An arginine, flanked by a leucine and a valine along a β-strand, marks our site on the target, an arrestin-like N-terminal domain-containing protein from a Marinimicrobia bacterium.

Here is the target: MKRLIVLILLMAGTPTAQPAPLFEIDVRLRVVNSDMLYVVVQVDNRSGRKVTELAGYITESKPKERIVSEQRIVHVHPYDPVLTDGQTTIRGYTYPFEVSMDHRFRYHISRVTFRNDNRVFAWSPSDGLIRVE

And the starting 89-residue minibinder: MKEKVHIFVMIKEPNPDNPDEDLYVLYRFLLTLDEDGEVTITRAKVLESTEPIDPDVDWDAGEEIDPEESVSPEVLEIAFAAARGQFGL

In silico complex, binder last:
């Protein structure tokens, strides 16, 4: 006795909405006069919370993740107005540029604090908030 | 794996209509890395000004252009070089 199996194309488990990250980071490169690279780091606060401090660093790396420089960038100092949910903050730093360079620029949030919370966090898209203090 | 990066190229040139004045030209490129490892420009814009252009200018500002028709090979080389660095190529 053979049962006819109707194949129904189900996309079950495929169209899952990824959770919105607490922060969005956009790194933009601006080449000026063919010899200067202005690295612009935009951070959007999507956390639903008021951010009282936000800091991190730009890493400049060569292939195989070999870091050749780190530059501390503070987007929100403790004395600045809080960065509210939905707000954006932008900072940049200048590097030499050559067409032969193979350097990659990334930004890493190493320090986040929130209003009415004395804990200090690092953050990444993969790990979320990690308490560091 | 698909990856994308925004590359800006700022050029300062003499103004052809007023040679005692500079013209600031800002190109804005969206470059993508496809699954085959090919890098392409998927959007390109240009903004021109007689004043220096703010690095925080709205991404949507400027005029859409065809990079193959409207952008010099020198500027394209710069944009692709910066993108290759970001893609790890």

Every structure and binding verdict here is predicted, not measured. Replacements are always in the binder, the residues they contact are the target's, and the parent sequence is the best design so far.

## Variant 1

We begin with D54Y + G85H. Loop residue D54 grazes target R30, and helix residue G85 skims D102, H103 and R104. If you make these replacements, predicted binding drops sharply. No reliable complex emerges; perhaps histidine crowds the space glycine leaves.

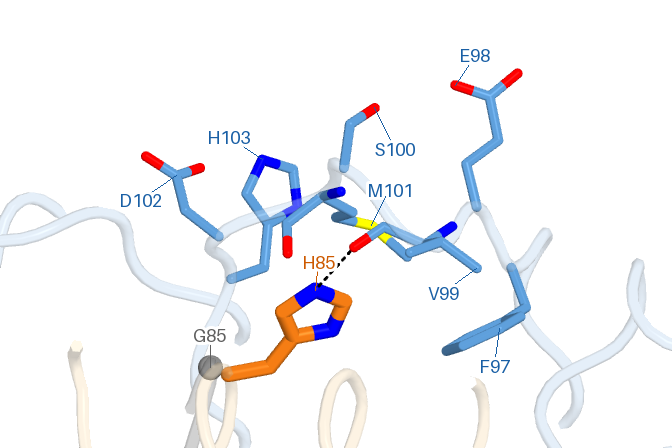
G85H near target F97 to H103, with the old side chain gray, the new one orange and the target blue. Each close-up shows one of several predicted models, with close polar atoms joined by dashes; the text counts only contacts that most of the models share.

## Variant 2

Next, F8Y + P55L. F8, on the binder's first strand, lies against target R28 and R30, while P55 touches Y38 and hydrogen-bonds to R30 through its backbone. Upon these replacements, the modelled complex forms more readily, and both are kept. Y8 adds L29, L55 adds V40, and binder I53 now supplies a backbone bond to R30. Broader hydrophobic coverage probably helps.

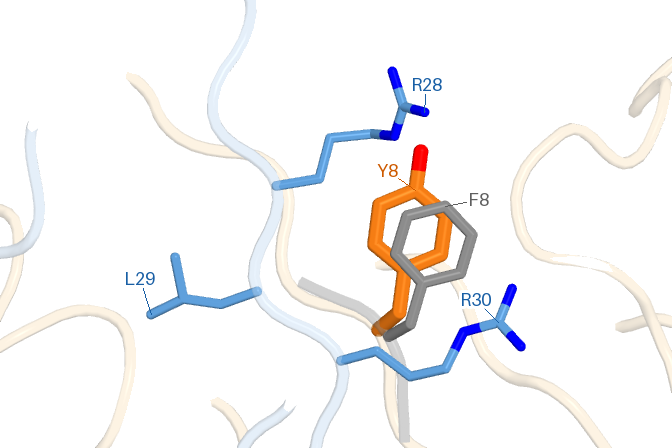
F8Y beside target R28, L29 and R30.

## Variant 3

Now L55D + Q86Y. L55 covers target Y38 and V40; helix residue Q86 touches L29 and hydrogen-bonds with R104 and the F105 backbone. The predicted consequence is greatly weakened binding, with no dependable pose. Charge on a hydrophobic patch and loss of glutamine's amide are both plausible causes.

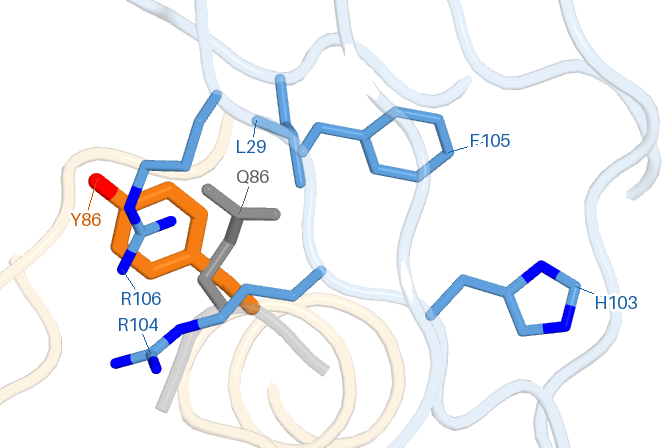
Q86Y among target L29, R104 and F105.

## Variant 4

In E3Q + A81F, E3 starts out salt-bridged to target R104, and helix residue A81 rests against V99. The computed effect on target engagement is a steep reduction. The binder finds no convincing placement, perhaps from lost charge pairing or excess bulk.

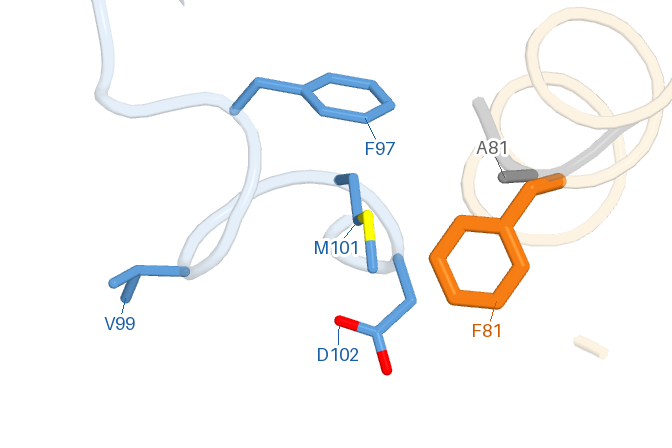
A81F near target F97, V99 and M101.

## Variant 5

Consider K12S + I78R. K12 has no steady partner, while helix residue I78 meets target V31, S34 and F97. Should we adopt these, the target is expected to be held more tightly, so both carry forward. R78 retains those neighbours and bonds to the N33 backbone, while S12's backbone also bonds to N33. Arginine's greasy stem and polar tip seem suited to this mixed surface.

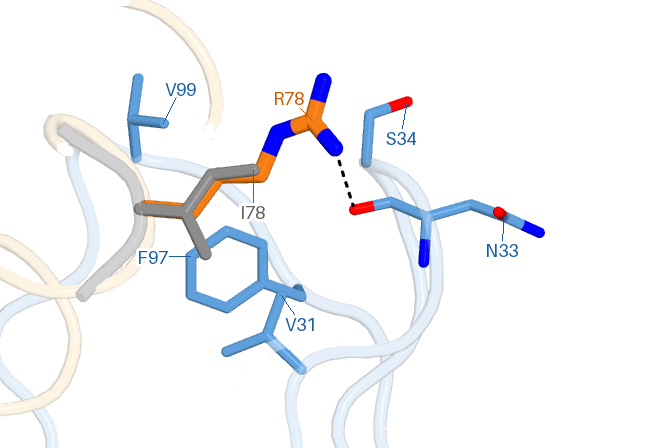
I78R with target V31, N33, S34 and F97.

## Variant 6

I11T + Q86A alters a strand residue that brushes target N33 and the glutamine bonded to R104 and F105. Make these replacements and predicted binding plummets, leaving no trustworthy pose. Alanine cannot offer glutamine's side-chain hydrogen bonding, though threonine may also unsettle the strand.

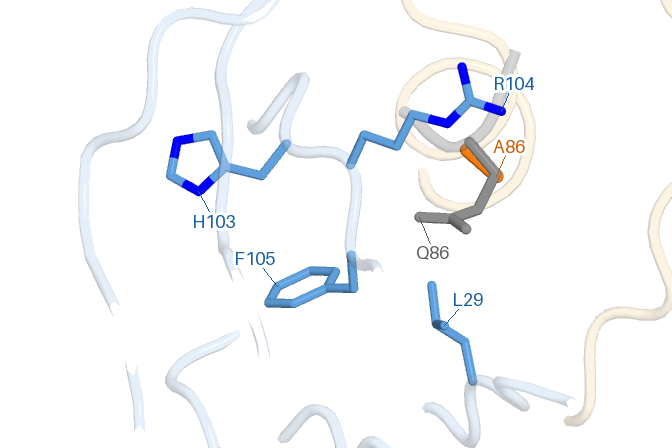
Q86A, laid onto the parent's pose, near target L29, R104 and F105.

## Variant 7

In V9I + L89F, V9 contacts target V31, and terminal L89 hardly reaches D102. With both enlarged, the modelled complex forms far less readily. No credible arrangement appears, and these modest contacts do not explain why.

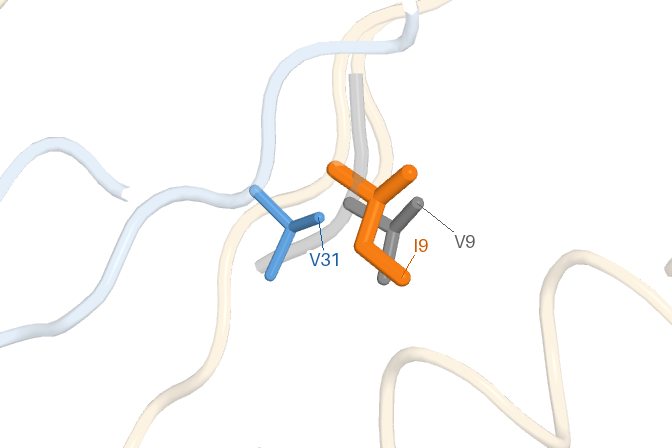
V9I beside target V31.

## Variant 8

Take M10E + L26I. M10 lies against target R30 and V32, pairing its backbone with V31 and N33; L26, on the second strand, also touches R30. The predicted consequence is strengthened binding, and both join the parent sequence. These contacts persist, E10 adds a salt bridge to R30, and L55's backbone bonds to that arginine, though binder V9 leaves V31. Charge pairing is the likeliest benefit, but it is not tested alone.

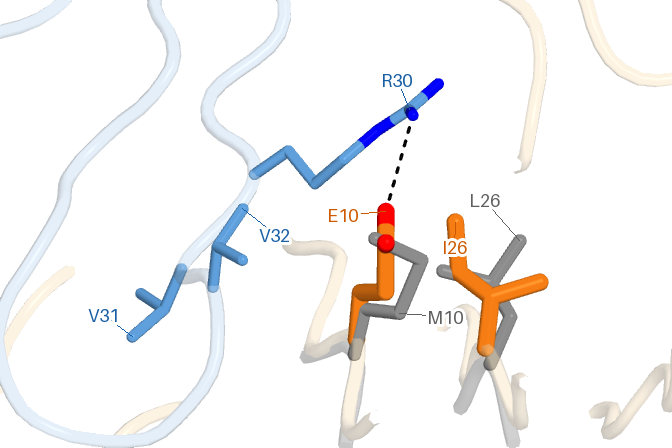
M10E + L26I beside target R30, V31 and V32.

## Variant 9

Now Y8L + S12K. Y8 spans target R28, L29 and R30, and S12's backbone bonds to N33. Computed engagement is reduced. Backbone bonds survive, but L8's side chain reaches only R30, and binder I26 loses that arginine. Leucine probably covers less than a ring does.

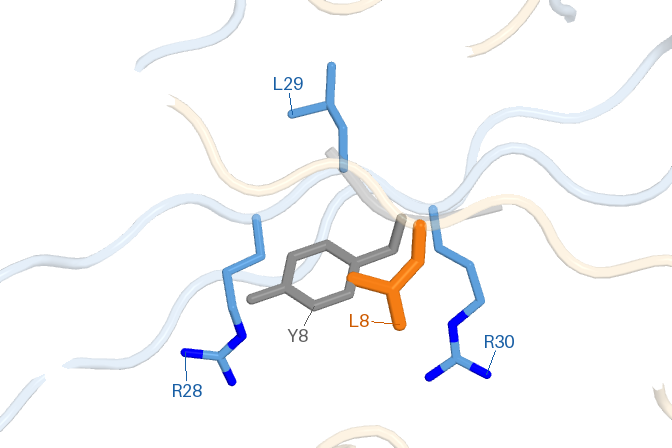
Y8L opposite target R28, L29 and R30.

## Variant 10

In I26K + L55Y, I26 touches target R30, while L55 bonds to R30 and nestles among Y38, V40, I90 and R91. Should these be adopted, the predicted hold weakens. K26 has no steady partner, and Y55 keeps only Y38. Lysine may be repelled by R30, and tyrosine may be too large.

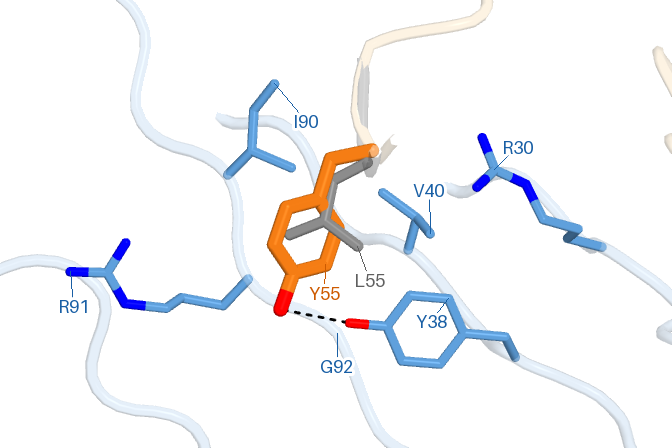
L55Y near target R30, Y38, V40 and I90.

## Variant 11

E77K + A81I changes helix residues that both lean on target V99. If you make these replacements, predicted binding goes down. K77 disengages and I81 meets M101 instead, suggesting a poorer fit for the helix.

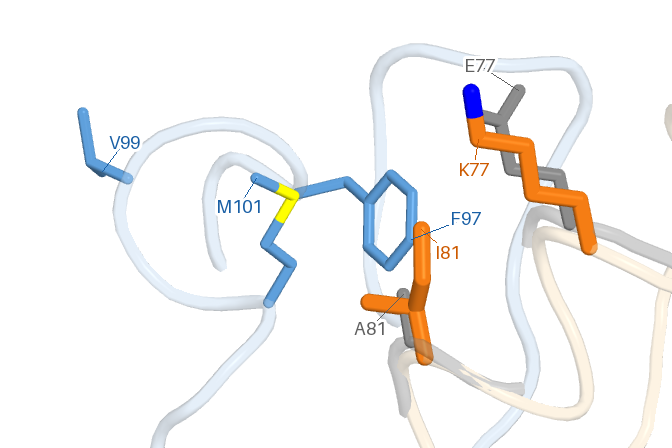
A81I + E77K near target F97, V99 and M101.

## Variant 12

Next, Y8R + G85W replaces the ring over target R28 to R30 and the glycine skimming D102 to R104. The modelled complex forms much less readily. W85 makes extensive contacts around F97 and M101, but R8 brings positive charge beside R30, and binder I26, L55 and D56 lose interactions. Repulsion or displacement may outweigh the added surface.

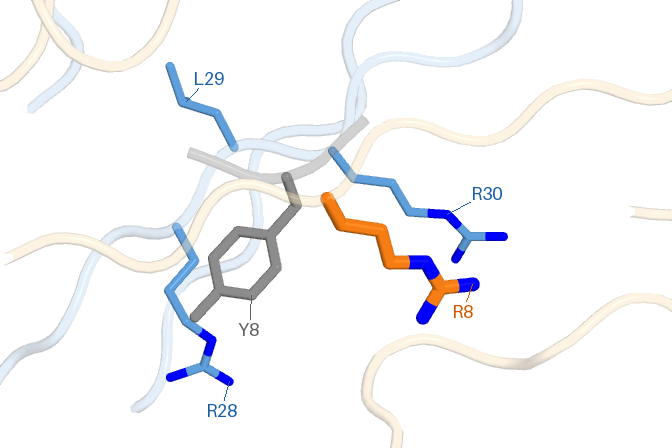
Y8R facing target R28, L29 and R30.

## Variant 13

In I11L + L55V, I11 brushes target N33, and L55 occupies the patch around Y38. The predicted consequence is roughly preserved binding, so the parent sequence stays. L11 remains peripheral, and V55 keeps Y38, V40, I90 and the R30 bond, though R91 and binder I53's bond slip away. A smaller aliphatic side chain apparently suffices.

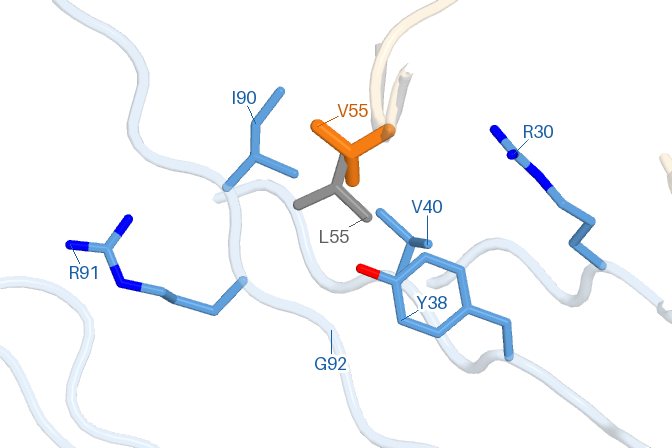
L55V among target R30, Y38, V40 and I90.

## Variant 14

L55K + Q86L revisits the leucine on that patch and the glutamine bonded to target R104 and F105. Computed engagement falls steeply. K55 touches only R30 and Y38, while L86 meets V27 and L29 without the hydrogen bonds. Each site seems to receive unsuitable chemistry.

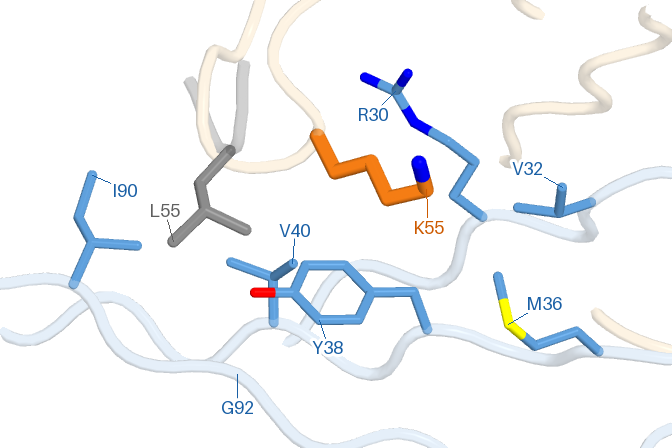
L55K near target R30, Y38, V40 and I90.

## Variant 15

In I7M + E77Q, strand residue I7 now just grazes target L29, and E77 touches V99. Should we adopt these, a weaker hold is expected. Yet M7 settles against L29 and Q77 keeps V99, so the contacts leave this unexplained.

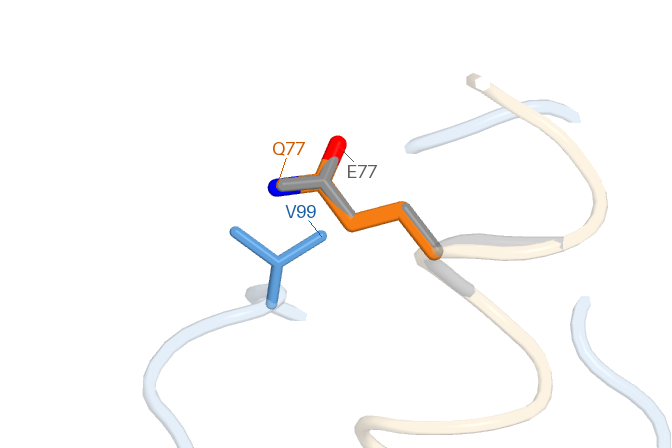
E77Q beside target V99.

## Variant 16

I7L + R84P changes that same isoleucine and a helix arginine at the fringe of target V99. Make these replacements and predicted binding falls a long way. L7 reaches L29, but P84 has no steady partner, and binder E77 and R78 lose V99 and F97 respectively. Proline probably distorts the helix.

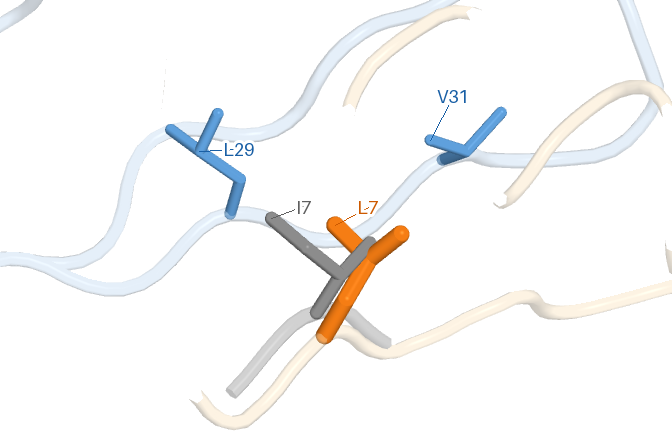
I7L beside target L29 and V31.

## What this target wants

The best design is variant 8, carrying F8Y + M10E + K12S + L26I + P55L + I78R, with predicted binding far better than at the start.

Its sequence: MKEKVHIYVEISEPNPDNPDEDLYVIYRFLLTLDEDGEVTITRAKVLESTEPIDLDVDWDAGEEIDPEESVSPEVLERAFAAARGQFGL

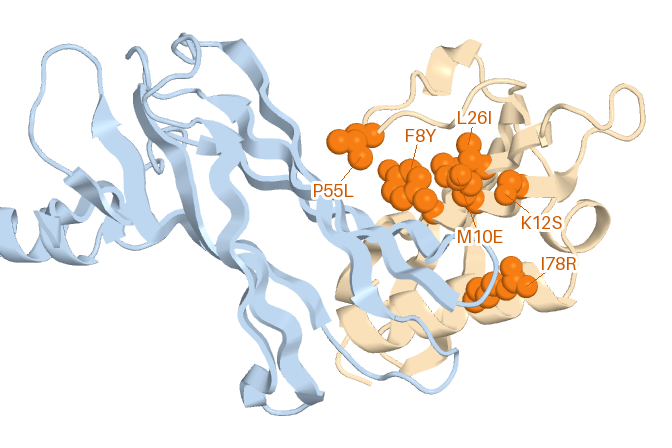
The final complex, target pale blue and binder pale orange, with side chains that differ from the start as orange spheres.

Replacements came in pairs, so individual preferences are inferences. The predictions favor a binder strand paired with target L29, V31 and N33, carrying an aromatic ring at 8 and glutamate at 10 to meet R30. That arginine also takes an aliphatic neighbour at 26 and backbone bonds from binder residues 53 to 55.

At binder position 55, they favor leucine or valine against target Y38, V40 and I90. Along the helix, they favor glutamate at 77 and alanine at 81 beside V99, arginine at 78 reaching N33, glycine at 85, and glutamine at 86 bonding with R104 and F105.

They argue against positive charge at binder positions 8 or 26, charge or a ring at 55, bulk at 81 or 85, proline within the helix, and giving up Q86.